The binding site on the pilus assembly protein PilZ from an unclassified Lysobacter mixes aromatic and aliphatic side chains with backbone polar groups and several charges. A binder has to cover the nonpolar surface while leaving the polar groups with partners or access to water. All structures and outcomes here are computed, and none has been tested by experiment.

Target sequence: MNLPGAGGARQAIQTLALTTIDEVYAAYMPFVKHGGLFLKTTKRYSLGDPVFLVVTLPSSTERHAVACHVCWYTPARAQESRVEGIGLQFDDTNEAATLRGQIENLLAGRESESPTATL

Starting binder, a 68-residue helical miniprotein: DEVERLIERLTEEFSDLVDEERFRKFLRRIFRRRPSAGRAARAFVSGERLSEEERYERFSALVRLILR

Structure prediction before any mutation:
């Protein structure tokens, strides 16, 4: 039986709306193979779980549907103001490559300041 | 040197989970700024065969260490 409060029995679809460049920077994980995004969530996941992620980028109505797997997780902790969530590794798909390229274009000038915002 | 060997081993250990060039770059930056993180990261190169579940758990712990 699944845990109460989980994101439902089906973990096929999650939504992530990134409305500002700062939010994109905070969520993007360039060191993850094929790219990755951090999803703030209290839903329970196991490492390796498949997740289908629908992403919206700033100033765009386009929805990017990408298949992912959970590759790491951060428990809820007040230390350093971090929130509970999961790191999602994009699967090796054309949709993921398109999204990654658009993210990197959005972040082109910002990467020189610091590593991914999950630091 | 020892740090570069560690970075290569960590990158190989998790090669299916990381973009190797970008991961090496991040590890170099983190370990230069936080040498204690480099010392702690040695525990994440096992040398033993790991189940896929164990490897994910080890990667998750490493990411929390380097992103701290």
């Amino acid at each position: 039986m699944n845990l109460p409060g989980a994101g439902g029995a089906r973990q096929a679809i999650q939504t992530l709306a990134l409305t500002t460049i700062d939010e994109v920077y905070a969520a993007y994980m360039p060191f993850v193979k094929h790219g990755g995004l951090f999803l703030k969530t209290t839903k329970r996941y196991s490492l390796g779980d498949p997740v289908f992620l629908v992403v919206t980028l700033p100033s765009s109505t386009e929805r990017h549907a990408v298949a992912c797997h959970v590759c790491w997780y951060t428990p809820a902790r007040a230390q350093e103001s971090r929130v509970e969530g999961i790191g999602l590794q994009f699967d090796d798909t054309n949709e993921a490559a398109t999204l990654r390229g658009q993210i990197e274009n959005l972040l082109a000038g910002r990467e020189s300041e610091s590593p991914t915002a999950t630091l | 040197d020892e740090v570069e060997r560690l970075i290569e081993r960590l990158t190989e250990e998790f090669s299916d989970l990381v973009d190797e060039e970008r991961f090496r770059k991040f590890l170099r930056r983190i370990f230069r700024r936080r040498p204690s993180a480099g010392r702690a990261a040695r525990a994440f190169v096992s040398g033993e065969r790991l189940s896929e579940e164990e490897r994910y758990e080890r990667f998750s712990a490493l990411v929390r260490l380097i992103l701290r």

Binder residues 15 to 19 run alongside the target loop containing F31 and K33, and helix 2 covers target P30 and F31. Helix 4 lies against target L47 and the strand from C71 to Y73. Each trial mutates the reference, the best binder so far, which is initially the starting design.

The first trial, V63F, is inferior by the score. In helix 4, valine packs against target W72, whereas phenylalanine also reaches M29 and F31. The added contact brings no benefit, possibly because a rigid ring is hard to accommodate among these side chains.

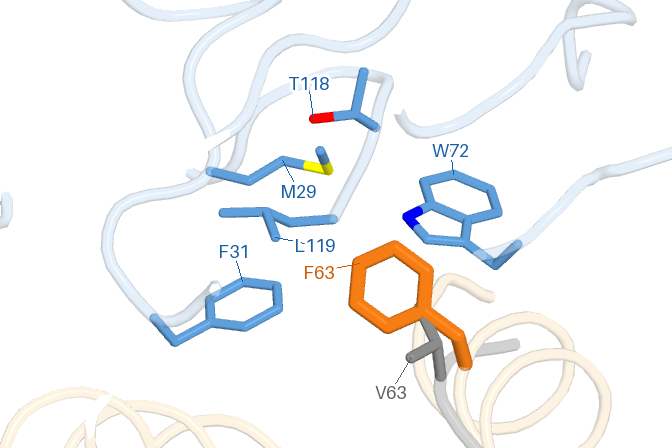
V63F near target M29, F31 and W72, with the old side chain gray, the new one orange and target residues blue. Throughout, dashed lines are the polar contacts of just the one model drawn; the discussion ignores those that don't recur across predictions.

D16E, in helix 1, leaves the score essentially unchanged. The backbone hydrogen bond from position 16 to target Q89 disappears, and glutamate only grazes K33 and Q89. A new bond from binder R29 to the backbone of target S112 may compensate. The reference keeps aspartate.

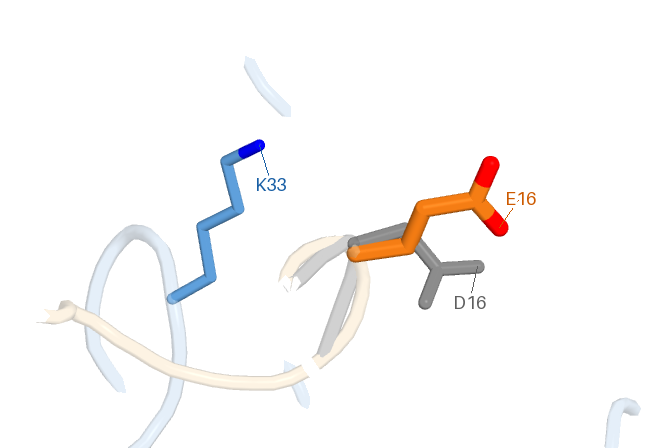
D16E beside target K33.

The pair V18W/R64K is predicted to destabilize the complex severely. In the reference, loop residue V18 lies at the edge of target F31, V32 and K33, while R64 in helix 4 hydrogen bonds to the backbone of target Y73. The mutant has no reliable binding orientation. Either the bulk of tryptophan or the loss of the guanidinium group could be responsible.

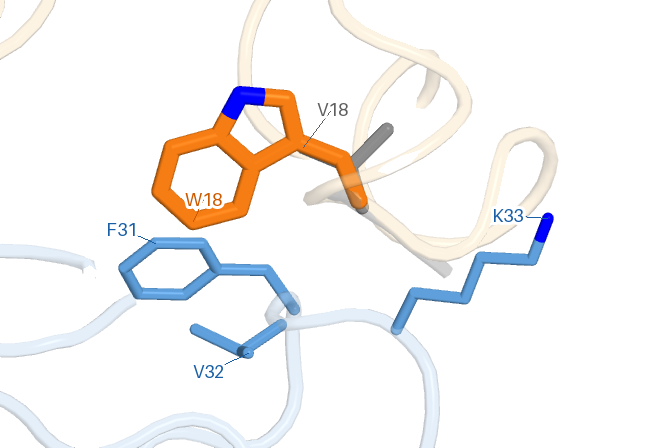
V18W with target F31, V32 and K33.

V63M scores about level with the reference and is not retained. Methionine keeps the contact with target W72 and adds F31. Its flexible chain may adapt where phenylalanine cannot, but reaching farther again yields no gain.

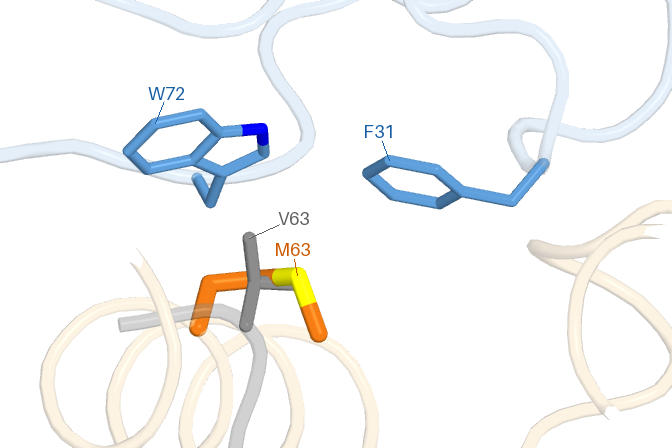
V63M with target F31 and W72.

Y56R is superior by the score and becomes the reference. This helix 4 tyrosine packs against target L47, G48 and C71, and arginine keeps only L47 and G48. Elsewhere, binder R29 bonds to the target S112 backbone and binder R33 meets target E113, while binder L67 leaves W72. Arginine can pack through its methylene groups and leave its charge in water, which may suit this position, although the contacts do not clearly explain the gain.

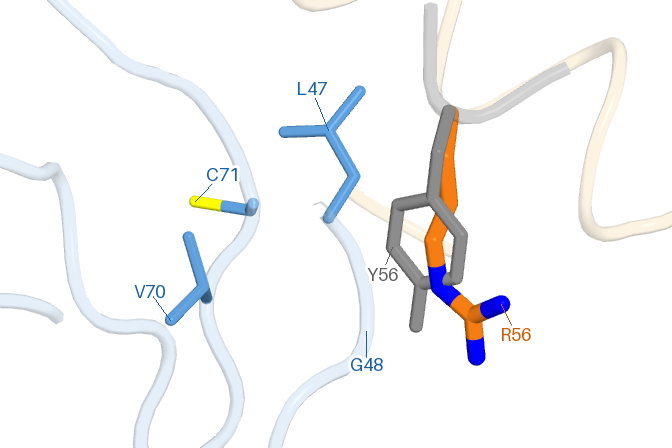
Y56R near target L47, G48, V70 and C71.

With E57V/L67T, both in helix 4, predicted stability hardly moves. Valine packs against target L47 as glutamate does. Threonine gives up leucine's contacts with target T118 and L119 but adds a hydrogen bond to R82, and binder F59 gains target F31. These exchanges may roughly cancel, and neither mutation is kept.

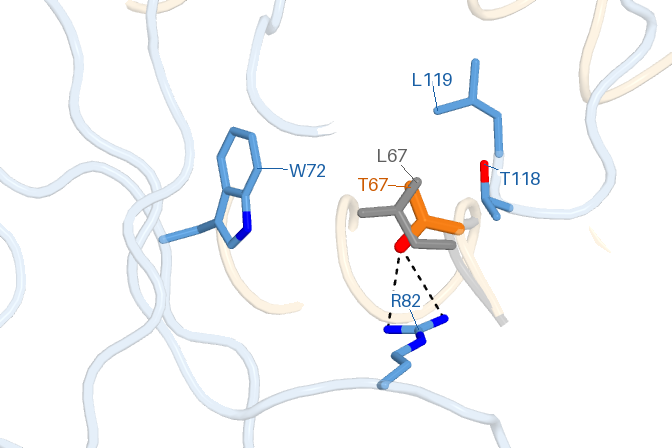
L67T with target W72, R82, T118 and L119.

V18I is likewise neutral by the score and is set aside. Isoleucine, like valine, only brushes target F31, V32 and K33. The backbone bond from binder S15 to target K33 is lost, as are the recently gained contacts of binder R29 and R33, suggesting that these contribute little.

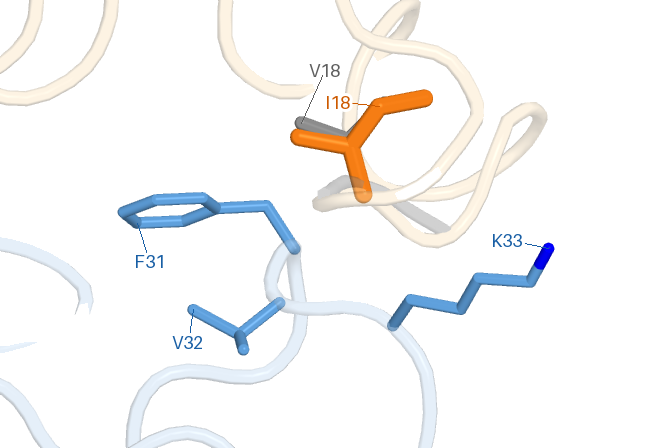
V18I beside target F31, V32 and K33.

F26M/F59H is far inferior by the score. Methionine in helix 2 preserves the contacts with target F31 and L119, but histidine in helix 4 moves from target C71 to L47 and W72. Binder D16 loses its bond to target Q89, and binder D19 its salt bridge with target R100. A polar imidazole in nonpolar surroundings could drive this rearrangement, though the two mutations are not separated.

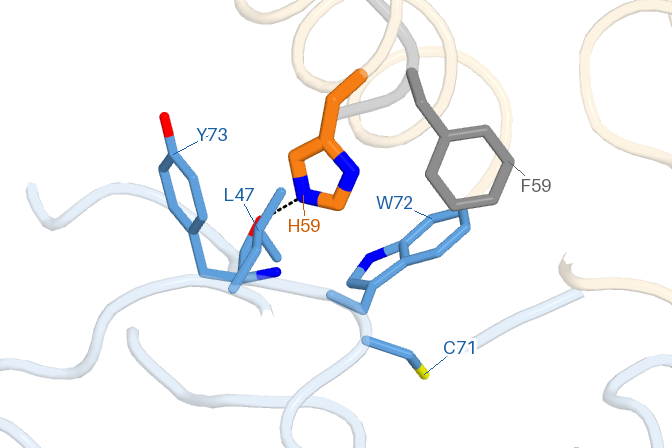
F59H with target L47, C71, W72 and Y73, the old binder superimposed on the new pose.

A large predicted destabilization follows V18F. Valine's light contact with target F31, V32 and K33 gives way to a complex that cannot be modelled with confidence. Since isoleucine is tolerated, an aromatic ring probably crowds the neighboring backbone pairing. Tryptophan alone could therefore account for the earlier V18W/R64K result.

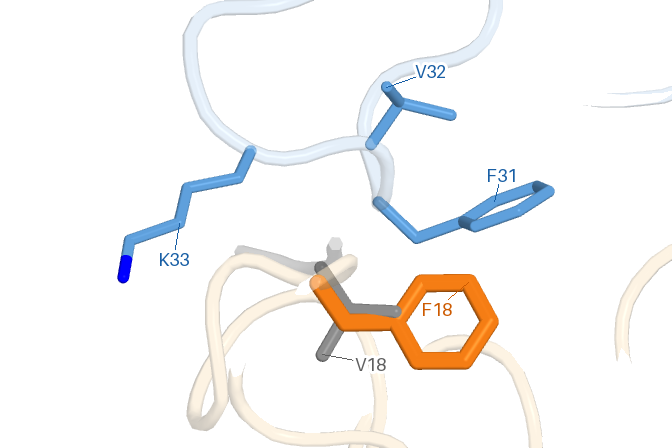
V18F with target F31, V32 and K33.

F26L/S46P is predicted to stabilize the complex substantially, and both mutations join Y56R in the reference. Leucine keeps target F31 but releases L119, while loop position 46 has no persistent target contact as either serine or proline. In helix 4, E57 gains a hydrogen bond to target Y73, S60 packs against the same residue, and V63 reaches target F31. The smaller leucine may let the helices settle differently, or proline may stiffen the loop, so neither can be credited alone.

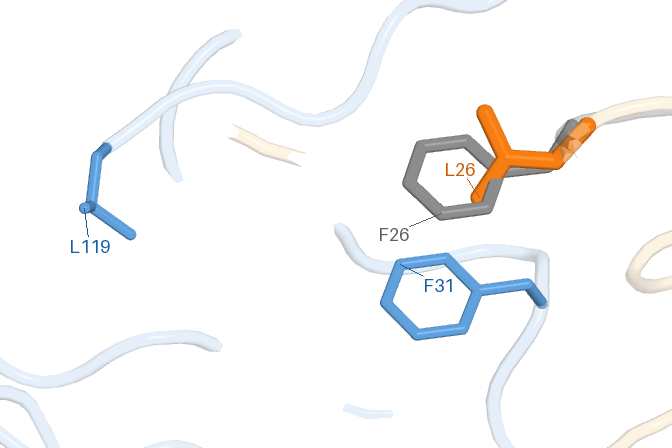
F26L with target F31 and L119.

For S60F/R64S, the score is markedly inferior. Both original helix 4 residues hydrogen bond to the backbone of target Y73 and pack against W72 and Y73, with S60 also meeting L47 and R64 meeting P75. Phenylalanine retains only W72, and serine at 64 makes no lasting contact. Binder E57 also loses target Y73, and binder F59 loses target C71. Removing both partners of the strand backbone is a likely cause, with the share of each unresolved.

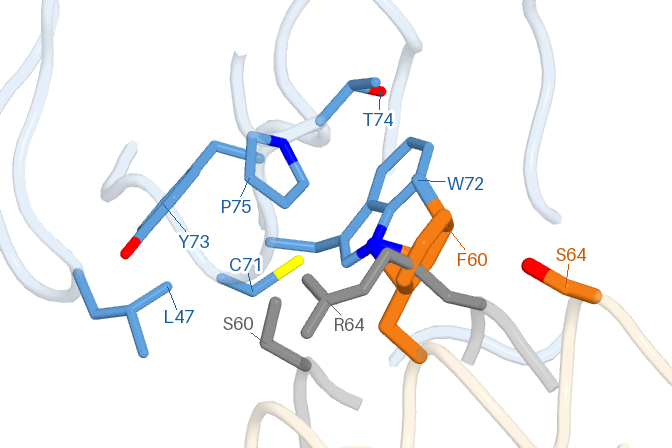
S60F/R64S near target L47, C71, W72, Y73 and P75.

R29H/E57Q makes no appreciable difference to the score and is not adopted. The helix 2 arginine only skims target S114 and P115, and histidine has no stable contact. Glutamine keeps target L47 but loses the hydrogen bond to Y73, so that bond appears dispensable.

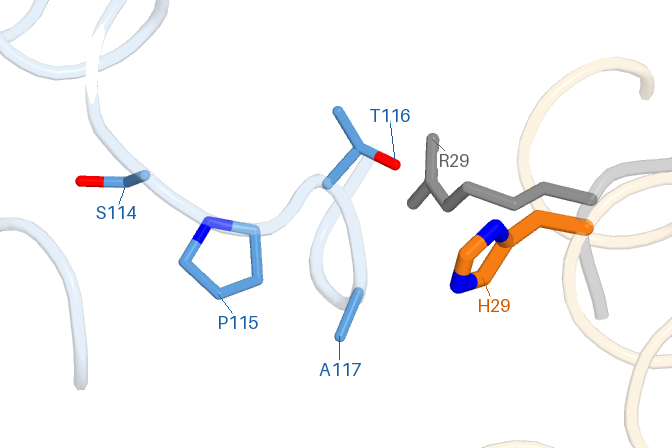
R29H near target S114 and P115.

Predicted stability is also unchanged by L67M, and leucine stays. Leucine packs against target F31, W72 and L119, whereas methionine lies against T118 and L119 and forms a backbone hydrogen bond to R82. This end of helix 4 seems to allow alternative arrangements.

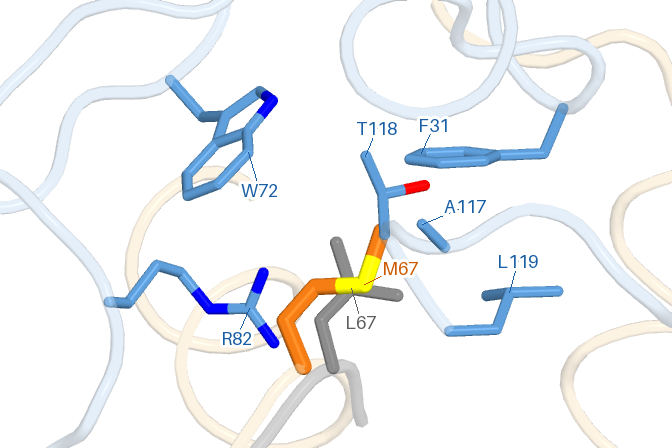
L67M with target F31, W72, R82, T118 and L119.

In helix 2, R22I/F23Y scores on a par with the reference, which stands. Arginine packs against target P30 and forms a salt bridge with E104, but sits near the similarly charged R100. Isoleucine removes both the attraction and the repulsion, which may offset each other, and packs against P30 and F31. Tyrosine covers target F31 as phenylalanine does.

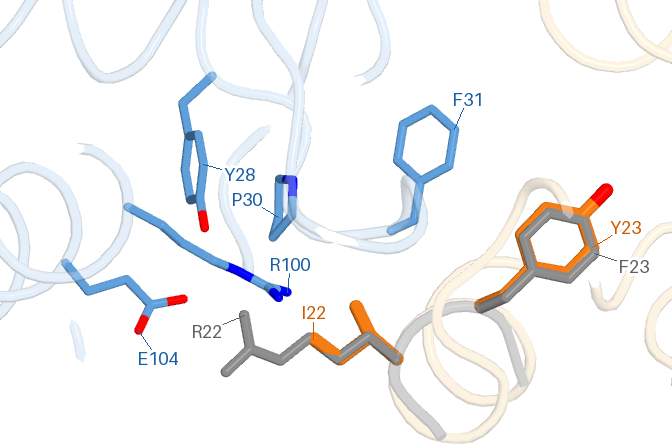
R22I/F23Y with target P30, F31, R100 and E104.

D19E/R22Q neither raises nor lowers predicted stability appreciably and is not kept. Glutamate preserves the loop's backbone pairing with target F31 and its salt bridge with R100, adding packing against K33 and R100 and a bond to the H34 backbone. Glutamine trades the charged interactions of R22 for contact with target F31. Once more, extra contacts bring no net advantage.

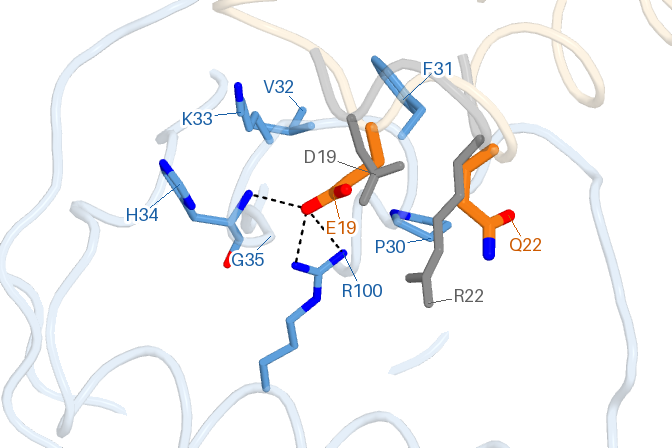
D19E/R22Q near target P30, F31, K33, H34 and R100.

D16P/E57R is about equal to the reference by the score and does not replace it. Proline keeps the backbone bond to target Q89, which thus needs no aspartate side chain. Arginine loses glutamate's bond to target Y73 and makes only marginal contact with L47, consistent with a permissive position.

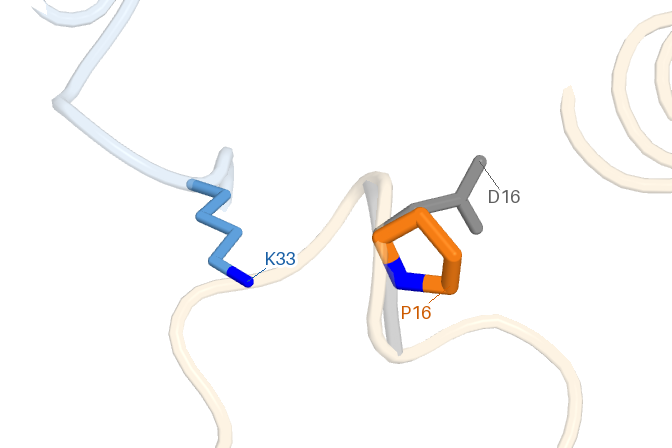
D16P beside target K33.

The best design is F26L/S46P/Y56R. It is far superior to the start by the score, and its interface is predicted with confidence.

Final sequence: DEVERLIERLTEEFSDLVDEERFRKLLRRIFRRRPSAGRAARAFVPGERLSEEERRERFSALVRLILR

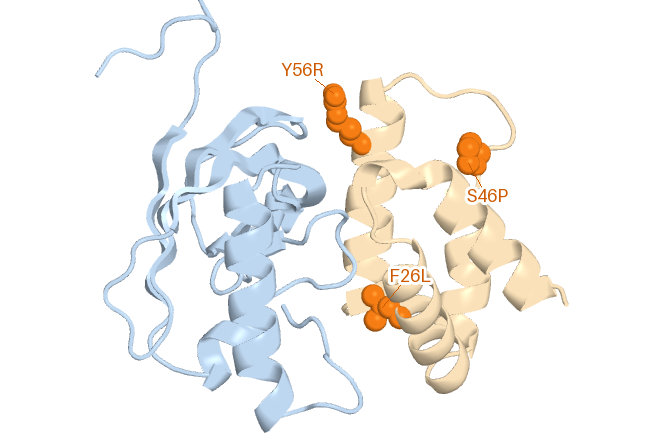
The final complex, with the target pale blue, the binder pale orange and side chains that differ from the start as orange spheres.

The predictions favor a binder that combines backbone hydrogen bonds with closely fitted nonpolar packing. Binder positions 17 and 19 pair with the backbone of target K33 and F31, with an acidic side chain at 19 facing R100 and valine or isoleucine at 18. Target F31 and W72 are covered by an aromatic residue at binder position 23 and aliphatic residues at 26, 63 and 67, while phenylalanine at 59 meets target C71. Serine at 60 and arginine at 64 supply hydrogen bonds to the target Y73 backbone. Arginine is preferred to tyrosine at 56, and leucine at 26 is favored together with proline at 46.

Binder positions 16, 22, 29, 57 and 67 tolerate varied chemistry in the combinations tried. The changes predicted to weaken binding, and so to be avoided, are aromatic rings at 18 or 63, histidine at 59 combined with methionine at 26, and the joint removal of the hydrogen-bonding side chains at 60 and 64.